# Binding a charged face of biphenyl 2,3-dioxygenase

How do you cover a surface that offers charges, oily side chains and bare backbone side by side? Our site, on a biphenyl 2,3-dioxygenase from Chloroflexota, has strands bearing arginine and lysine next to loops bearing leucine, valine and more arginine. Each polar group that a binder buries gives up water and needs something in return.

The target sequence: MSNERVASASDIPVGEVRVVECGGRSLAVSNVDGELYAIDNRCTHDDGPLGEGKLRNGRVICPRHGAAFDAKTGRVLSLPAVRNVQAFRVTVDGDDVFIDCEAAS

Our starting design, an 87-residue helical minibinder: SPALVAAAKAFLNSKEGKEFWKKRQAGFKEFEEALGEPLTDESVKQQFRDAADGEEGKKAVRKFFKREGLNLSVDDFIDALNEVIAQ

Backbone model:
Amino acid sequence: MSNERVASASDIPVGEVRVVECGGRSLAVSNVDGELYAIDNRCTHDDGPLGEGKLRNGRVICPRHGAAFDAKTGRVLSLPAVRNVQAFRVTVDGDDVFIDCEAAS
Amino acid sequence: SPALVAAAKAFLNSKEGKEFWKKRQAGFKEFEEALGEPLTDESVKQQFRDAADGEEGKKAVRKFFKREGLNLSVDDFIDALNEVIAQ
Repeated sequence: MSNERVASASDIPVGEVRVVECGGRSLAVSNVDGELYAIDNRCTHDDGPLGEGKLRNGRVICPRHGAAFDAKTGRVLSLPAVRNVQAFRVTVDGDDVFIDCEAAS
Repeated sequence: SPALVAAAKAFLNSKEGKEFWKKRQAGFKEFEEALGEPLTDESVKQQFRDAADGEEGKKAVRKFFKREGLNLSVDDFIDALNEVIAQ
């Protein structure tokens, strides 16, 4: 199991989402009420960059067509997406954010 | 801002707002099939809130601004729109 340091926790303020790179993957990391969660950055509708969108009430909203996903689980929540995105385990040690970004399908 | 909220309510009743929401509604049957269950009233509202943050929602807002002669922050307006739809 390989945890990669992907960001400083302080760079991801409460209520915000950011794009991070992990093992050649692009991920969207959200700060939901002080806890960090990671999902794939690629919207299942059109590969839109979820981490460049909005985080609202625990939902990551793609900036292209407004497809939304549960920030914690990656479950699809709104059109035009109809398939989930993968979620990844996040560990925080001090200000260091680590993610195990190996594929698990 | 009371002015942003009033403008957001006017948008929802405008030609631009109504056309945009109709487009999102057209996909509801497909989404219900993918979920395996019908949308609830709350999840329908959520569909519209999420849609407003997309490029198509912003385009509809910009058209509304141009027609009404409004010079408002699009991002602040979308925040207000999300609040109004939350009701």

Nothing here is measured in a lab: the structures and the outcomes are all computed predictions. Mutations are always in the binder, and each mutant is made from, and compared with, the best design so far, which we call the parent.

## 1. R24K/A34G/Q46D/E55R

In the parent, R24 hydrogen-bonds to the backbone of target H65 and L79. A34 rests on target V82, Q46 on target R59, and E55 on target R64.

Predicted affinity is lower. D46 gains a salt bridge to target R59, but K24 keeps only one backbone partner and G34 loses its contact. R55 also puts positive charge beside target R64, a plausible further cost.

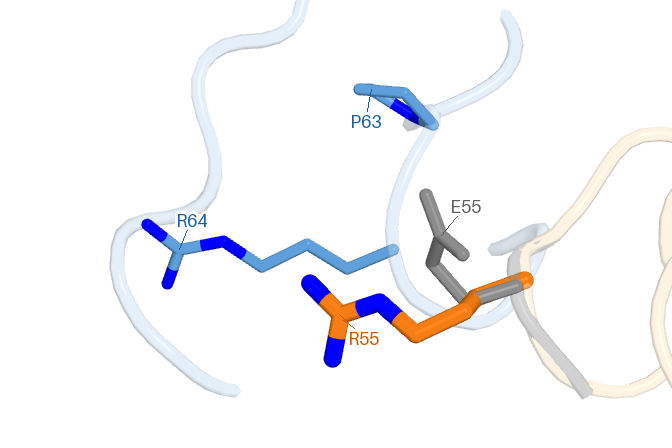
E55R beside target P63 and R64, with the old side chain gray, the new one orange and target residues blue. In every panel, a dashed line is a polar contact in that particular model; the description keeps to bonds found in a majority of the models.

## 2. E37S/Q47I

E37 only grazes target R75. Q47 lies against target S78 and hydrogen-bonds to the backbone of target L77 and L79.

Predicted affinity is far lower, and the mutant cannot be placed reliably. Isoleucine's side chain cannot hydrogen-bond, which may leave that backbone unpartnered, though E37S could also be responsible.

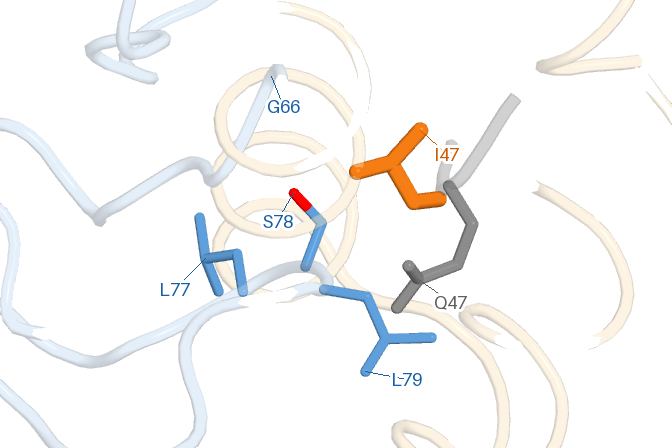
Q47I laid onto the parent's pose, near target L77, S78 and L79.

## 3. F31L/E37S/E56K

F31 spreads across target L77, S78, L79 and V82. E37 and E56 merely brush the target, at R75 and at R64 and H65 respectively.

This mutant has much lower predicted affinity and no dependable pose. Leucine probably covers less of the oily patch, while the other mutations remove acids near arginines.

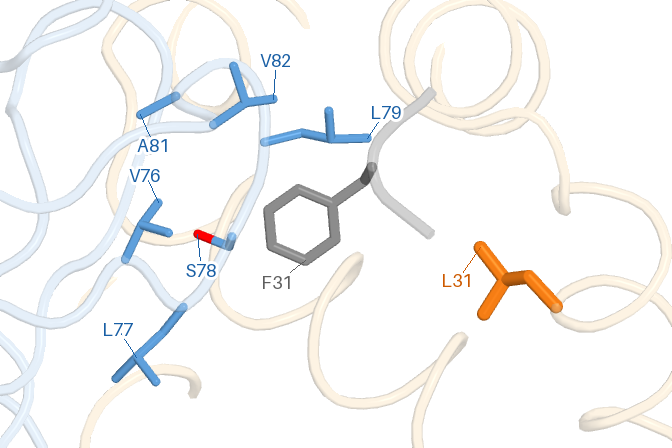
F31L laid onto the parent's pose, near target L77, S78, L79 and V82.

## 4. L35Q/R49L/G54S/N82H

L35 skims target R75, and R49 has no stable partner. G54 hovers by the target loop around H65, while N82 leans on target R56.

Predicted affinity is higher, so this becomes the parent. Q35 hydrogen-bonds to the backbone of target V82, H82 hydrogen-bonds to target R56, and S54 settles against target H65. Binder E56 takes over E55's backbone bond to target R64, and E37 now pairs with target R75. The added polar contacts probably help, but we cannot credit any single mutation.

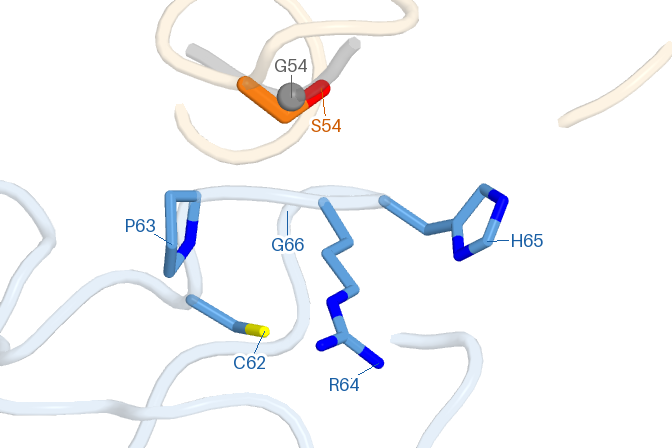
G54S beside the target loop from C62 to G66.

## 5. E37F/Q46L/D53H/D79K

Three acids here form salt bridges: E37 with target R75, and D53 and D79 with target R56. Q46 rests on target R59.

The prediction is for far lower affinity. H53 still lies against target R56 and I61, but all three bridges vanish, and L46 hardly reaches the target. Stripping acids from opposite a basic surface is the likely cause.

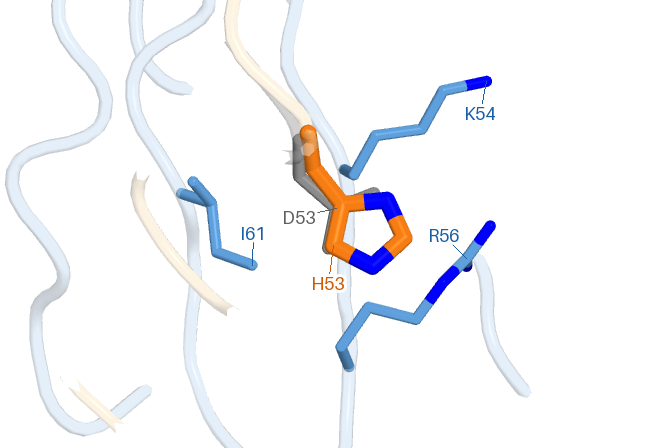
D53H with target K54, R56 and I61.

## 6. D50R/E56K

D50 bridges to target R59, hydrogen-bonds to target S78, and nestles against target I61 and A68. E56 contacts target R64 and H65.

Predicted affinity is much lower, with no trustworthy arrangement of the complex. Both mutations reverse a charge near arginines, and R50 is probably too bulky for the aspartate's niche as well.

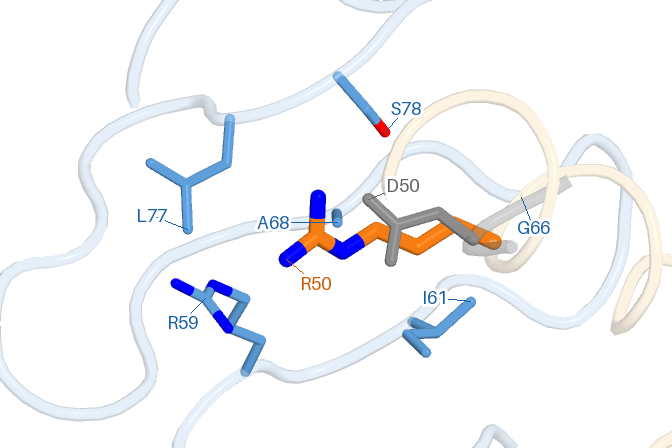
D50R with target R59, I61, A68 and S78.

## 7. F28Q/E37L/Q47E/D53N

F28 covers target L79, and Q47 bonds to the nearby target backbone. E37 and D53 pair with target R75 and R56.

We get far lower predicted affinity and an unresolved pose. Glutamate resembles glutamine but normally cannot donate a hydrogen bond, and asparagine resembles aspartate without the charge. Either swap could matter, as could losing the ring at 28 or the acid at 37.

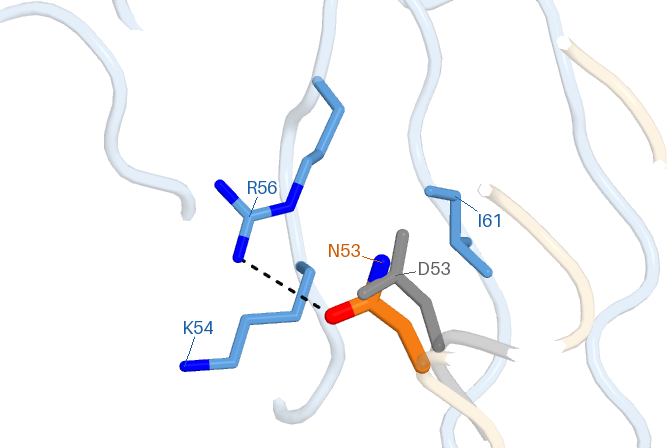
D53N with target K54, R56 and I61.

## 8. R24L/A34I/Q35I/Q47Y

R24, Q35 and Q47 all hydrogen-bond to target backbone, and A34 touches target V82.

Affinity is predicted to be far lower, and no convincing complex emerges. Even beside oily side chains, backbone remains polar, so these more hydrophobic replacements may strand it without partners.

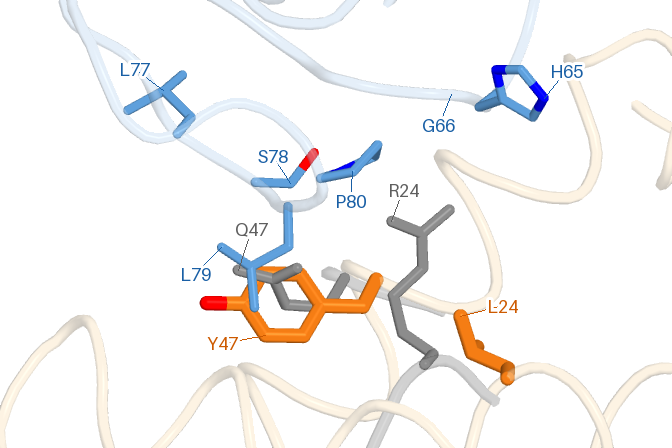
Q47Y and R24L with target H65, L77, S78 and L79.

## 9. E37Q/D50E/D53L

These acids form salt bridges with target R75, R59 and R56, respectively.

Predicted affinity is much lower, and the binder's position is uncertain. Two charges disappear. D50E keeps its charge but adds a carbon, which may fit poorly, although this mutant cannot separate length from charge.

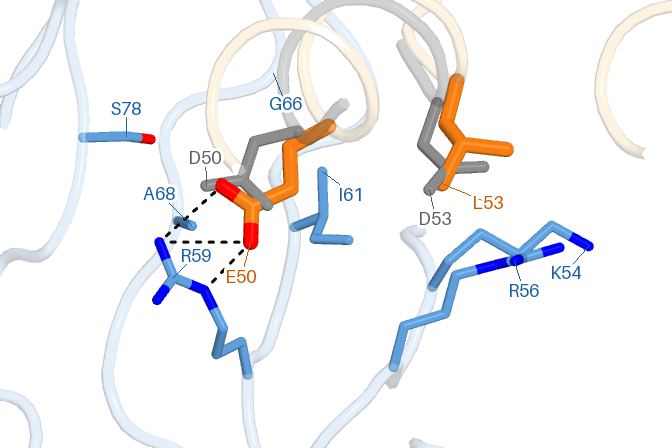
D50E and D53L with target R56, R59, I61 and S78.

## 10. Q35W/D53Q/I78D/H82K

Q35 bonds to the backbone of target V82. The other three surround target R56: D53 with a salt bridge, H82 with a hydrogen bond, and I78 with a glancing touch.

The result is far lower predicted affinity, without a credible pose. The new acid at 78 apparently cannot offset losing D53, adding a lysine near the arginine, and placing a bulky ring at 35.

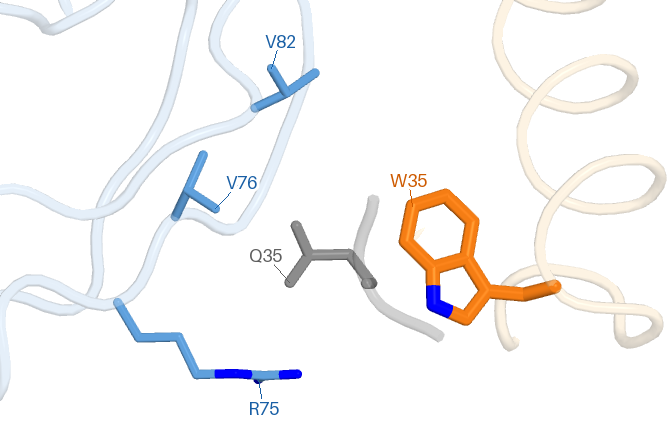
Q35W laid onto the parent's pose, near target R75, V76 and V82.

## 11. R24K/Q47H/S54G/H82N

R24 and Q47 each hold two target backbone positions. S54 and H82, which touch target H65 and R56, return to their starting identities.

Predicted affinity is lower. K24 scarcely reaches the target, H47 keeps only the bond to target L79, G54 loosens from target H65, and N82 makes no hydrogen bond. The thinner bonding network probably accounts for the decline.

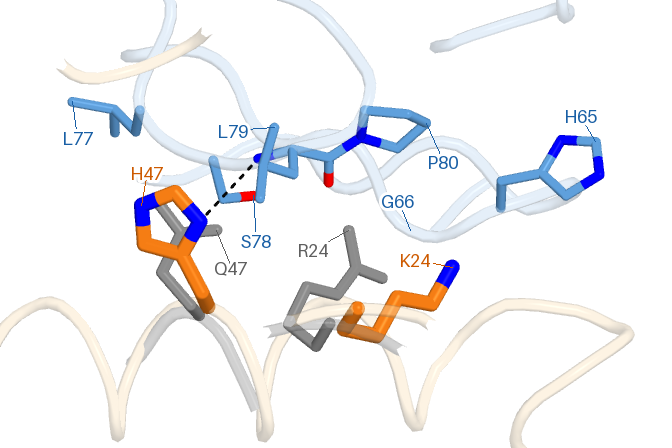
Q47H and R24K with target H65, L77, S78 and L79.

## 12. R24Y/E56Q/I78Y

R24 links target H65 and L79, E56 meets target R64 and H65, and I78 grazes target R56.

This combination gives lower predicted affinity. Q56 preserves its contacts, and Y24 bonds to the backbone of target H65 but not L79. Y78 now presses on target R56, perhaps displacing binder D79 and H82, which lose their bonds to it. Q35 also loses its backbone bond.

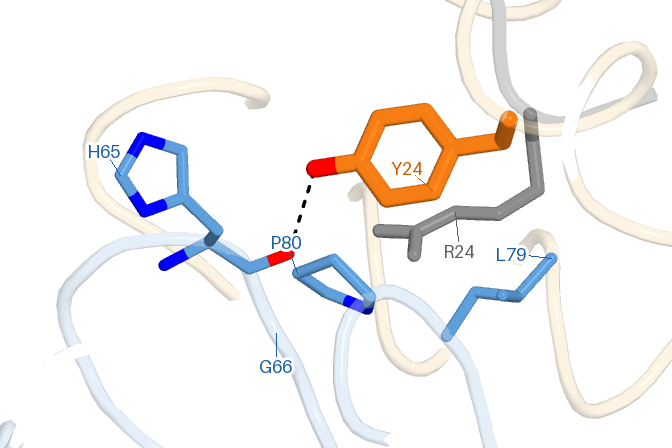
R24Y with target H65, G66, L79 and P80.

## 13. R24I/S54G/E55D

R24 spans the target's two loops at H65 and L79. S54 rests on target H65, and E55 bonds backbone to backbone with target P63.

Predicted affinity comes out lower. I24 makes no hydrogen bonds, a likely cost. With glycine back at 54, the backbone bond to target R64 shifts from binder residue 56 to 55, as in mutant 11. Residue 54 thus seems to set how this stretch sits.

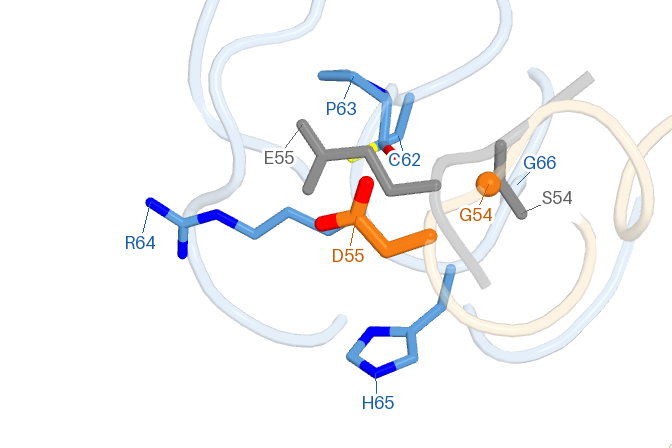
S54G and E55D beside the target loop from C62 to G66.

## 14. R24K/G27N/A51E

Alongside R24 and its two backbone partners, G27 brushes target L79, and A51 brushes target H65 and G66.

The mutant's predicted affinity is lower. N27 gains contact with target L79 and E51 stays peripheral, while K24 loses the bond to target H65. Arginine's broad guanidinium group seems able to span both loops in a way that lysine's single amine cannot.

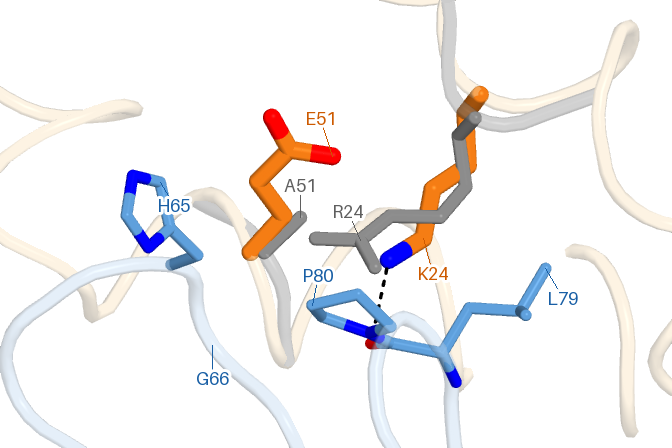
R24K and A51E with target H65, G66, L79 and P80.

## 15. Q46E/G57F

Q46 lies against target R59, and G57 has no lasting target contact.

Predicted affinity is higher, and we carry both mutations forward. E46 keeps its contact and adds a salt bridge to target R56. Binder D50 now pairs with that arginine too, as D79 lets go, and D53 gains a bridge to target K54. The reorganized charge network is the likely benefit, though F57, still without a target contact, might contribute indirectly.

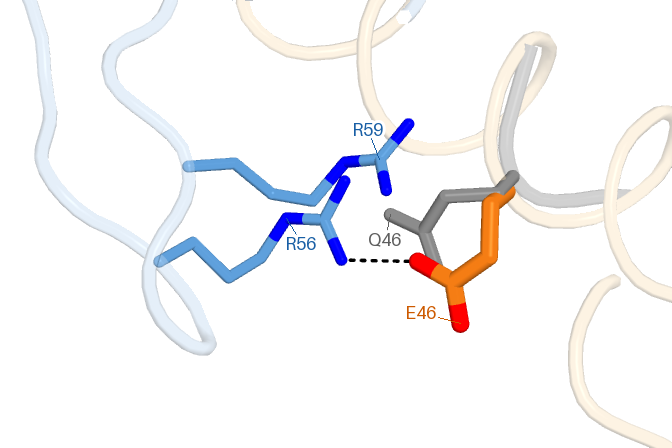
Q46E with target R56 and R59.

## 16. W21F/F64Y/L72Y

None of these three residues touches the target consistently.

The prediction is for higher affinity, making this the parent. The replacements also stay off the target, while Q47 recovers a backbone bond to target L77 lost in the previous step. Altered packing within the binder is possible, but the mutated residues' contacts do not explain the gain.

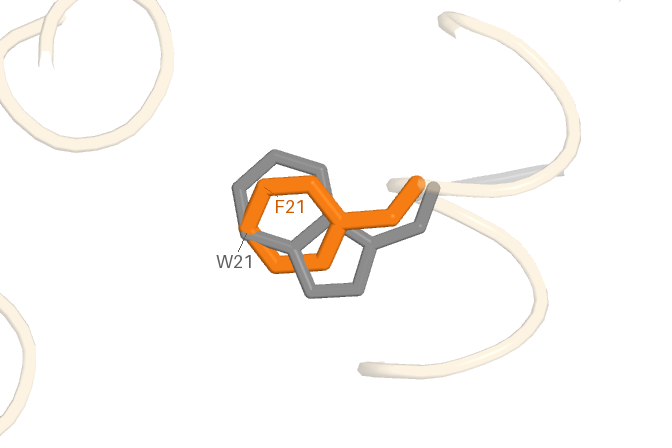
W21F, with no target residue close enough to be drawn.

## 17. E46Q/L49A

E46 bridges to target R56 and touches target R59. In this parent, L49 also leans on target R56.

Predicted affinity is lower. Q46 keeps only its contact with target R59, and A49 loses touch. The bridges from D50 to target R56 and from D53 to target K54 disappear too. This supports the idea that E46 organizes the network, although L49A may share the blame.

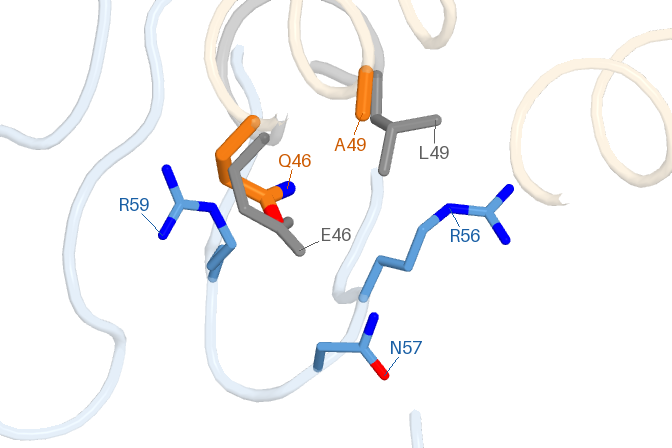
E46Q and L49A with target R56, N57 and R59.

## 18. E46D/A51Y/S54A

E46 pairs with target R56, A51 skims target G66, and S54 rests on target H65.

We see lower predicted affinity. A54 keeps its contact, but the shorter D46 pairs with target R59 instead, suggesting that reach matters as well as charge. Y51 lands on target L79 and may crowd out binder R24, which loses its hold there.

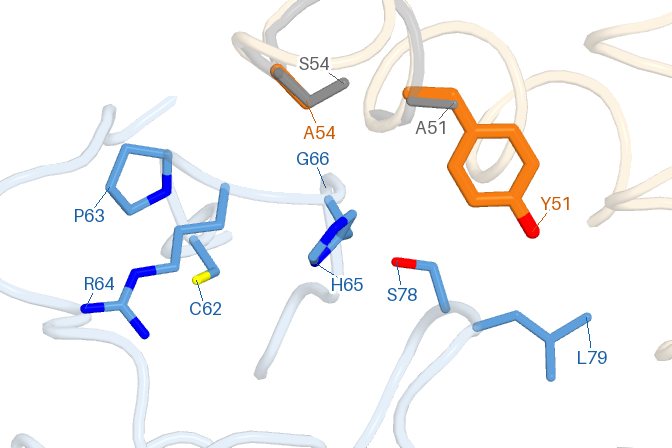
S54A and A51Y with target H65, G66, S78 and L79.

## 19. G27E/K29E/Q35Y/H82K

Q35 bonds to the backbone of target V82. G27 grazes target L79, H82 now only grazes target R56, and K29 has no steady partner.

Predicted affinity is far lower. Y35 trades the hydrogen bond for contact with target V76, and E27 takes R24's place against oily target L79. E29 remains unengaged, while K82 sits near target K54. Poorly placed charges and the lost bond probably add up.

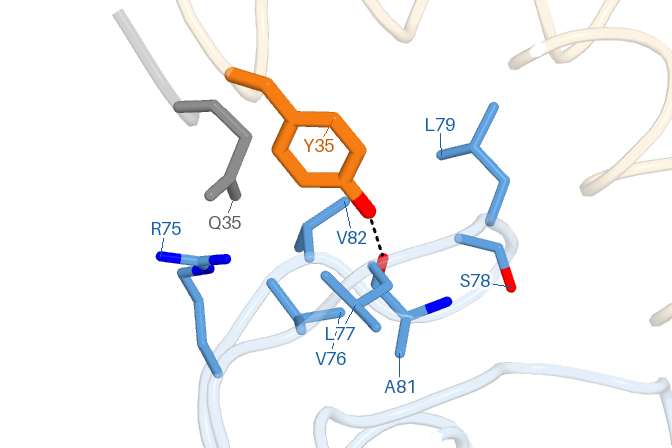
Q35Y with target R75, V76 and V82.

## What this target wants

The best design is mutant 16, with a confidently modelled interface and far higher predicted affinity than the start. It carries W21F/L35Q/Q46E/R49L/G54S/G57F/F64Y/L72Y/N82H.

Its sequence: SPALVAAAKAFLNSKEGKEFFKKRQAGFKEFEEAQGEPLTDESVKEQFLDAADSEEFKKAVRKYFKREGLNYSVDDFIDALHEVIAQ

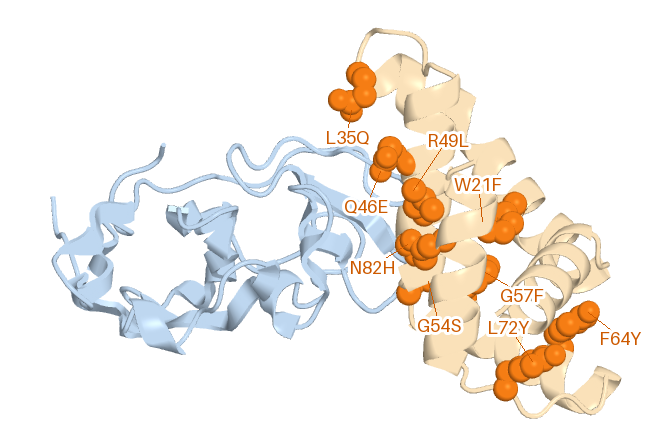
The final complex, with the target pale blue, the binder pale orange, and side chains that differ from the start as orange spheres.

The predictions favor acids opposite the target's basic residues. Binder E46, D50 and D53 share target K54, R56 and R59, while E37 meets target R75. Glutamate appears to have the right reach at 46, and aspartate the right fit at 50.

For the target's exposed backbone, they favor hydrogen-bonding side chains: arginine at 24 and glutamine at 35 and 47. Binder F28 and F31 supply aromatic cover around target L77 and L79. Serine at 54 appears to seat the backbone of binder residues 55 and 56 against target P63 and R64.

The predictions disfavor removing those acids, adding positive charge near the basic patch, and trading backbone hydrogen bonds for bulk. Since every mutant combines several mutations, these preferences are inferences from recurring patterns.